The target is a DUF4440 domain-containing protein from Cyanobacteriota.

Target sequence: MNSVMIETIRNFSKRWNEMSATKNLSGMVALYATDTLWLPPNDARSIGTIAVRETYERLFQAQNISLVHTTDNIMVSKLGDMATEIGAYELSMDTPQGEFKDKGKYFFLLIKVDGEWKIAADMFNSDKPVLEQRS

Starting nanobody, numbered sequentially along the chain: QVQLQESGGGLVQPGGSLRLSCAASGDISEFSRTGWYRQSPGKQRELVATISSFGRANHVYSVKGRFTISRENAKNAWYLQMNSLKPEDTGVYYCHASIFWYVLSWGQGTQVTVSS

Backbone model:
Amino acid sequence: MNSVMIETIRNFSKRWNEMSATKNLSGMVALYATDTLWLPPNDARSIGTIAVRETYERLFQAQNISLVHTTDNIMVSKLGDMATEIGAYELSMDTPQGEFKDKGKYFFLLIKVDGEWKIAADMFNSDKPVLEQRS
Amino acid sequence: QVQLQESGGGLVQPGGSLRLSCAASGDISEFSRTGWYRQSPGKQRELVATISSFGRANHVYSVKGRFTISRENAKNAWYLQMNSLKPEDTGVYYCHASIFWYVLSWGQGTQVTVSS
């Protein structure tokens, strides 16, 4: 196991949390590869950063928004050119009906682009039950 | 809560067209995504298409090029134009509305039947 490379991915995750905490939209979007796969729940997949930007623009405008990642597991390829990160997210914000909270998990596929780590795929979903369809 | 109602379903021949409408009882500006699911007999409900409050549409592969989703925030409505309909498109179509990654509201469903 390459512990130096794993620590590099942990530092990437800290930077992701910094962009979230400071609501830095351009800095957040810059962490994603230009052809990233955006894989949210309850939606078709998207390619590219337009969906990423739309999502974080909306989130960063929410009252008292907090979105934090906690890293659980990192794996690095033998060549050190790809990595995976699995973790938990916590989301909270204020709404007119009170505080909204959510917890879930995320998966990052990370690739090295010109010496910099970028998110090549981002898949996530809530730990809460999906609303049942009426039939 | 905002209530959703579908209209525009019906019986149509293969190759035909239908336009589904979803009307919301209130302001849809808070919904980051709105869209359509469908449920064929004996199958689970599946995604068809979504559209963001900014107008970015997303369609599943099986309907790309044949179906077009659109959204009118000012009218609290969104639509599904369905062209080149096939028997496998038969099912109950449900509109839905989401905030972030939560589906908050579903419609009652409208039947679409594609049969000769």

Every structure and binding effect described here was predicted by computation, and none was measured.

## Position 30

The first mutant, p.Glu30Gln, came out behind the starting design in the prediction. Glu30, in CDR1, had hydrogen-bonded to target Arg58 through its backbone, whereas Gln30 lay against target Pro96. Binder Trp101 also lost its backbone bond to target Asn42. Removing a negative charge near an arginine may have contributed, although no salt bridge was involved. The starting design remained the parent.

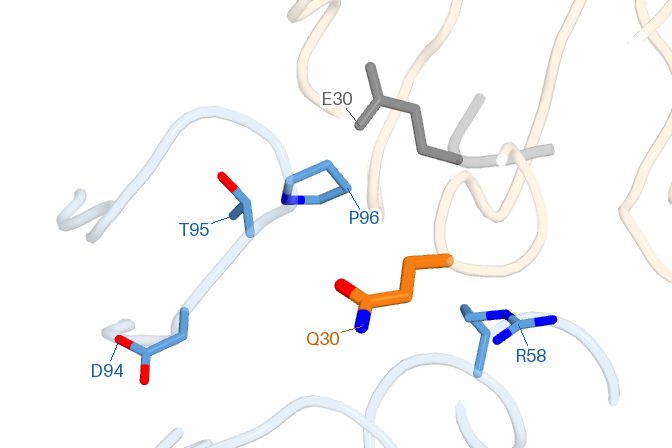
The p.Glu30Gln swap near target Arg58, Asp94, Thr95 and Pro96, with the old side chain in gray, the new one in orange and target residues in blue. Only one of the repeated predictions is pictured each time, with dashes for its possible hydrogen bonds; the discussion ignores those that don't recur across predictions.

## Positions 32 and 54

Together, p.Ser32Asp/p.Phe54Tyr were predicted to stabilize the complex. In CDR1, Ser32 had simply rested against target Arg58, and Asp32 made a salt bridge with it. In CDR2, Tyr54 kept the phenylalanine's contact with target Glu54 and reached Arg58 as well. A carboxylate and a more polar ring both seem suited to this charged helix face, but neither was tested alone. This mutant became the parent.

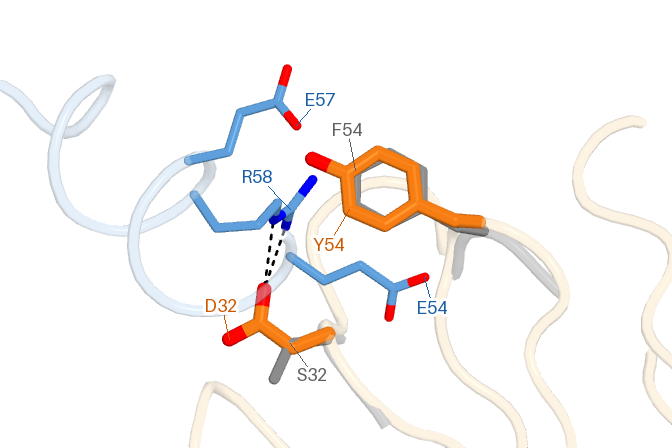
The p.Ser32Asp/p.Phe54Tyr swaps with target Glu54, Glu57 and Arg58.

## Positions 58 and 102

The pair p.Asn58Tyr/p.Tyr102Phe was expected to hurt binding. Binder Asn58, in CDR2, had hydrogen-bonded to target Ser46 and the backbone of target Ala44 and Arg45, but the tyrosine only grazed Ala44. In CDR3, Phe102 still lay against target Phe100 and Asp102, but had no hydroxyl to bond with the aspartate. The whole nanobody shifted. Either loss of polar contacts could have been responsible, and both swaps were dropped.

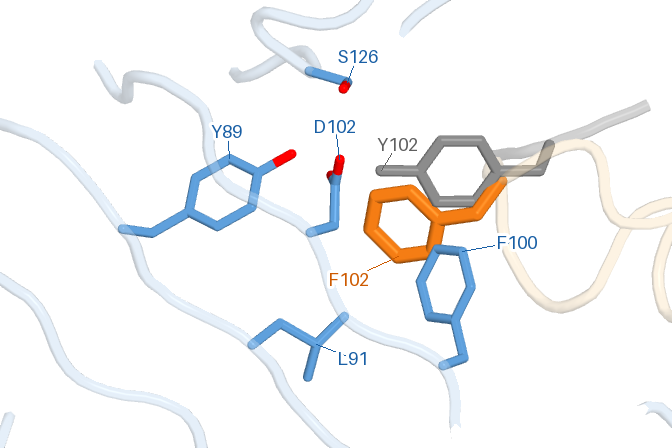
The p.Tyr102Phe swap with target Tyr89, Leu91, Phe100, Asp102 and Ser126.

## Position 103

With p.Val103Ile, the design came out ahead in the prediction. In the parent, this CDR3 valine had no consistent contact with the target, while isoleucine settled against target Asn42. The extra carbon probably closed a small gap, and the swap was carried forward.

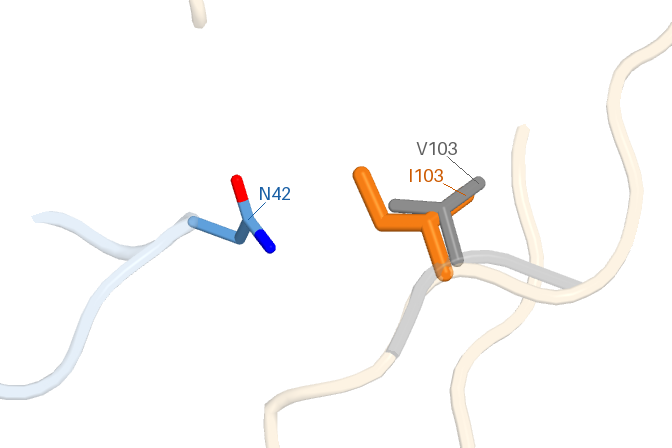
The p.Val103Ile swap beside target Asn42.

## Position 58

The swap p.Asn58Gln was predicted to destabilize the complex. In this parent, binder Asn58 bonded to target Asp43, Ser46 and the Ala44 backbone. Glutamine kept the Ser46 bond, but moved its backbone bond to target Arg45 and let go of Asp43, against which binder Arg33 also stopped packing. The shorter amide apparently matched the spacing of this loop better, so asparagine stayed.

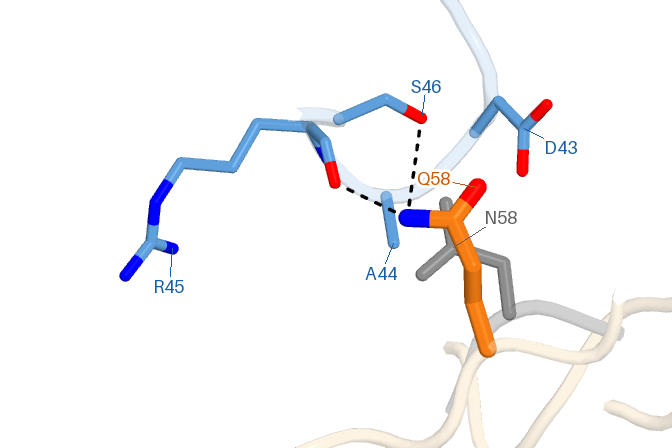
The p.Asn58Gln swap with target Asp43, Ala44, Arg45 and Ser46.

## Positions 50 and 101

The mutant p.Thr50Tyr/p.Trp101Leu fell far behind in the prediction. Thr50, in CDR2, had touched and hydrogen-bonded to target Asp43. Trp101, in CDR3, had lain against target Pro41 and Phe124, with its backbone bonded to Asn42. The mutant could not be placed reliably on the target, so there were no new contacts to interpret and no way to divide the blame. The parent was kept.

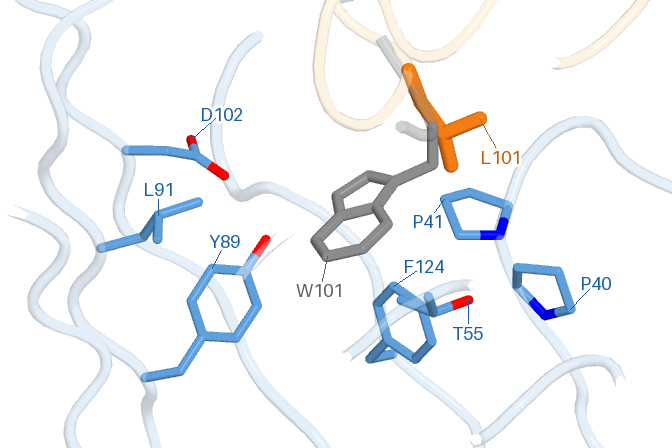
The p.Trp101Leu swap with target Pro40, Pro41, Thr55, Tyr89, Leu91, Asp102 and Phe124.

## Position 50

On its own, p.Thr50His was expected to hurt binding badly. Histidine gave up the threonine's hold on target Asp43 and found no lasting partner. The nanobody moved, and binder Arg33 and Leu47 lost their packing against Asp43 too. A ring was probably too bulky among the side chains gathered around that aspartate, and Thr50 was retained.

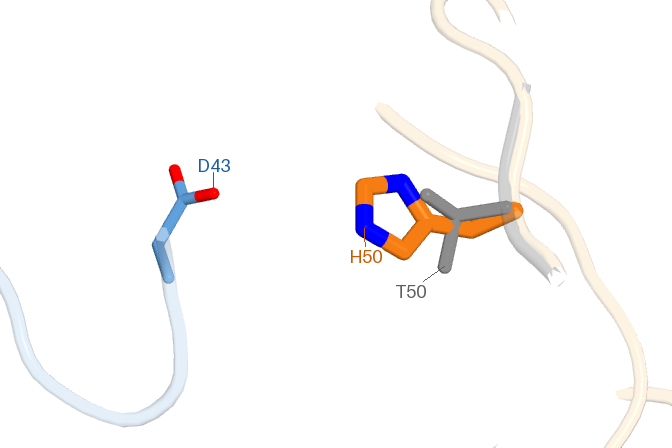
The p.Thr50His swap near target Asp43, with the old binder laid onto the new pose.

## Position 100

The prediction put p.Phe100Tyr behind the parent. In CDR3, binder Phe100 had nestled against target Arg58, Leu59 and Met93. Tyrosine kept those contacts and added a hydrogen bond to the Arg58 backbone, while binder Asp32 lost its salt bridge to that residue. The new bond may not have repaid the cost of putting a hydroxyl in largely hydrophobic surroundings. The swap was discarded.

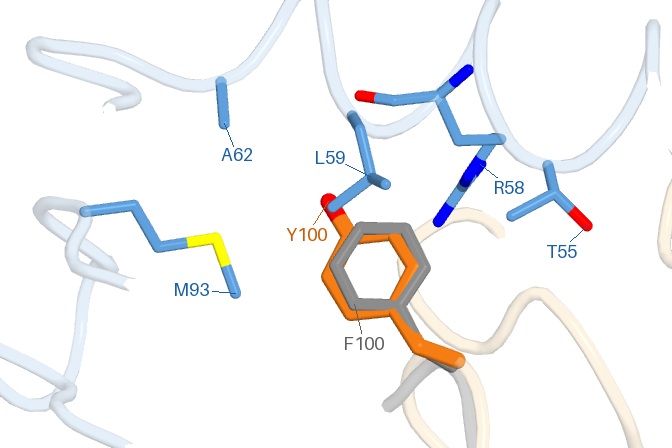
The p.Phe100Tyr swap with target Thr55, Arg58, Leu59, Ala62 and Met93.

## Position 101

The swap p.Trp101Tyr was expected to help. Tyrosine preserved the tryptophan's contacts with target Pro41 and Phe124 and its backbone bond to Asn42. It also met target Trp38, Pro40 and Asp43, and hydrogen-bonded to Trp38 and Thr55. Next door, binder Phe100 moved from target Arg58 and Met93 toward Thr55 and Tyr89.

The Asp32 salt bridge disappeared here as well, so losing it was not decisive in itself. The pocket seemed to prefer a slimmer ring with a hydroxyl that could reach its polar groups. This mutant became the new parent.

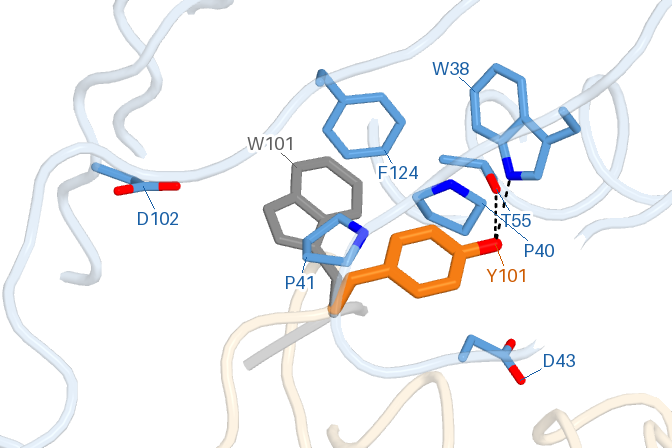
The p.Trp101Tyr swap with target Trp38, Pro40, Pro41, Asp43, Thr55, Asp102 and Phe124.

## Position 50 again

Made alone, p.Thr50Tyr was predicted to destabilize the complex severely. Tyrosine still touched target Asp43 but lacked the threonine's hydrogen bond. Binder Arg33, Leu47 and Tyr54 lost their packing against target Asp43, Ala44 and Glu54, respectively. As with histidine, a large side chain seemed to disturb its neighbors, and the parent stood.

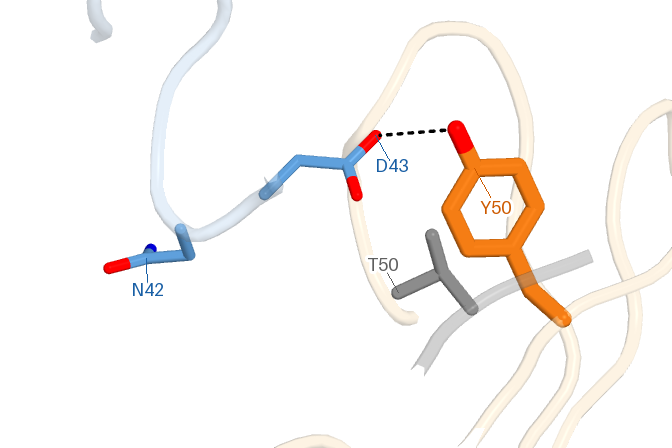
The p.Thr50Tyr swap with target Asn42 and Asp43.

## Positions 53 and 54

The CDR2 mutant p.Ser53Glu/p.Tyr54Val came out about level with the parent in the prediction. Ser53 had only brushed target Arg58, and glutamate formed a salt bridge with it. Valine kept the tyrosine's contact with target Glu54 but no longer reached Glu57 or Arg58. The added charge pair may have offset the lost packing, though the effects were not separated. Neither swap was adopted.

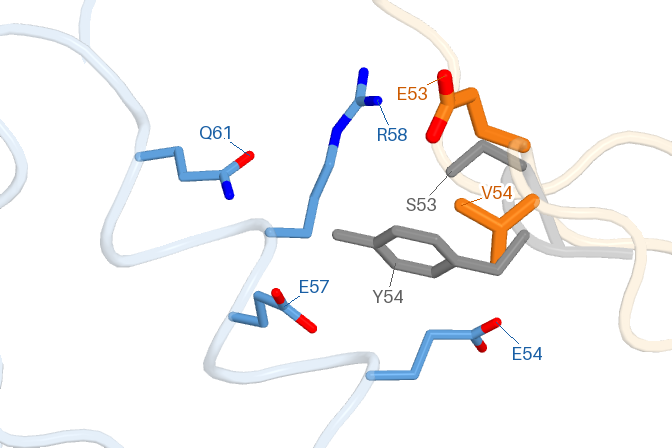
The p.Ser53Glu/p.Tyr54Val swaps with target Glu54, Glu57, Arg58 and Gln61.

## Positions 33 and 101

Combining p.Arg33Tyr/p.Tyr101His was expected to hurt. In CDR1, Tyr33 traded the arginine's salt bridge with target Asp43 for a hydrogen bond to target Thr55. His101 kept most of the tyrosine's packing, but lost its contact with target Trp38 and its bonds to Trp38 and Thr55. Either the missing charge or the shorter reach could explain the result, and the parent was unchanged.

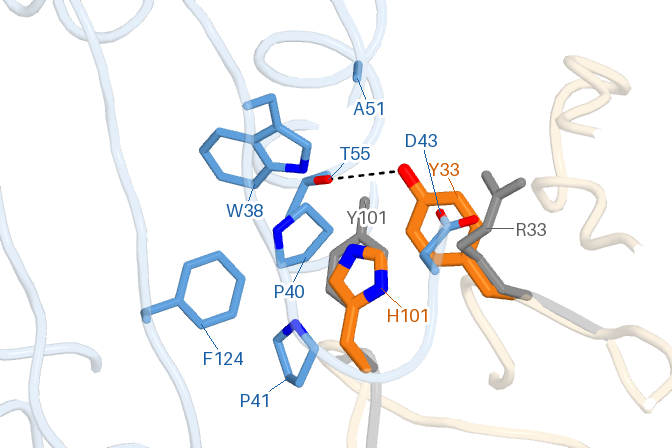
The p.Arg33Tyr/p.Tyr101His swaps with target Trp38, Pro40, Pro41, Asp43, Ala51, Thr55 and Phe124.

## Positions 56 and 103

For p.Arg56Glu/p.Ile103Pro, the prediction was a strongly destabilized complex. Arg56, in CDR2, had lain along target Ile50 and Ala51, bonded to Ser46 and formed a salt bridge with Glu54. Glutamate kept only the Ile50 contact and put a negative charge close to Glu54. Pro103 still touched target Asn42, as isoleucine had, and added Val130. Repulsion was a plausible cause, but proline might also have strained CDR3. Both swaps were left out.

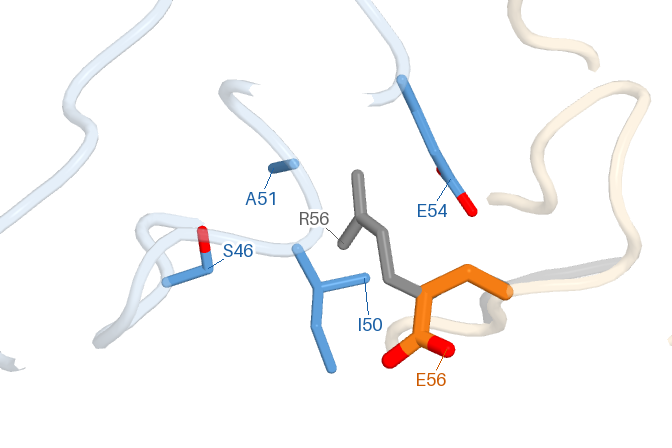
The p.Arg56Glu swap with target Ser46, Ile50, Ala51 and Glu54.

## Positions 50 and 52

The CDR2 pair p.Thr50Asn/p.Ser52Arg came out far behind in the prediction. Asparagine kept the threonine's hydrogen bond to target Asp43, but not its packing. Ser52 had bonded to target Glu54, whereas arginine hardly reached either acid despite its complementary charge. Binder Tyr54 also came away from target Glu54 and Arg58. Both sites may need compact side chains, although this mutant could not show which mattered more. The parent was retained.

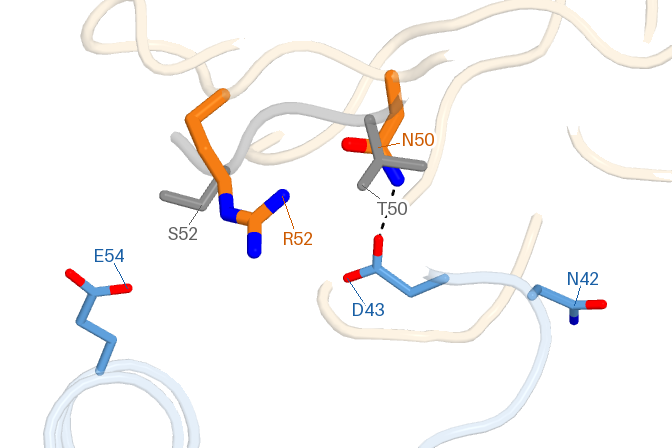
The p.Thr50Asn/p.Ser52Arg swaps with target Asn42, Asp43 and Glu54.

## Position 104

The swap p.Leu104Val was predicted to make little difference. Leu104, in CDR3, had leaned on target Phe100, while the shorter valine only skimmed that residue and target Leu131. The leucine's contact apparently contributed little, and the swap was not taken up.

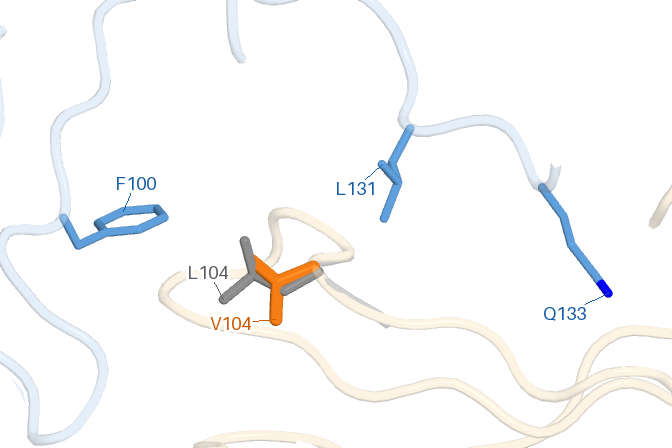
The p.Leu104Val swap with target Phe100, Leu131 and Gln133.

## The resulting design

The best design overall carried p.Ser32Asp/p.Phe54Tyr/p.Trp101Tyr/p.Val103Ile. It came out far ahead of the start in the prediction, with a confidently modelled interface.

Final sequence: QVQLQESGGGLVQPGGSLRLSCAASGDISEFDRTGWYRQSPGKQRELVATISSYGRANHVYSVKGRFTISRENAKNAWYLQMNSLKPEDTGVYYCHASIFYYILSWGQGTQVTVSS

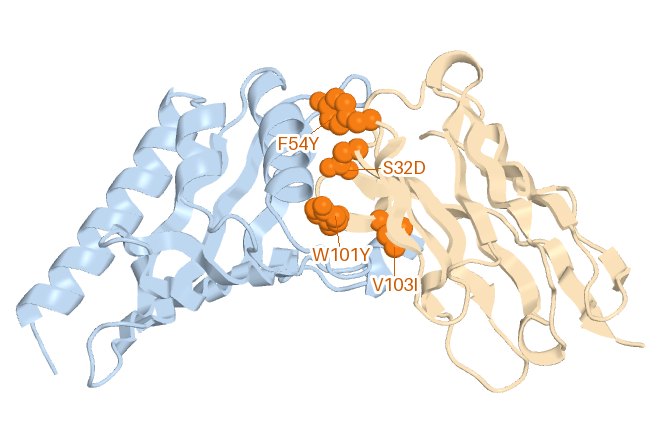
The whole final complex, with the target in pale blue, the binder in pale orange and the side chains that differ from the start as orange spheres.

## What this target wants

Around the target loop from Asn42 to Ser46, the predictions favor closely fitted polar side chains: a small threonine at binder position 50 and a short asparagine at 58. The best design also paired binder Arg33 with target Asp43, and binder Ser52 and Arg56 with target Glu54, though those residues were only ever changed alongside others. Near target Arg58, the predictions favor keeping binder Glu30 and adding Asp32 and Tyr54 as a pair.

In CDR3, they favor a nonpolar phenylalanine at 100, a tyrosine at 101 that can bond to target Trp38 and Thr55, and an isoleucine at 103 against target Asn42. Binder position 104 appears more forgiving.

The predictions argue against a ring at binder position 50, a longer amide at 58 and a hydroxyl at 100. Less directly, they argue against bulk at 52 and an acid facing target Glu54. A new hydrogen bond or salt bridge was not enough by itself, and seemed worthwhile only where the side chain also fitted its surroundings.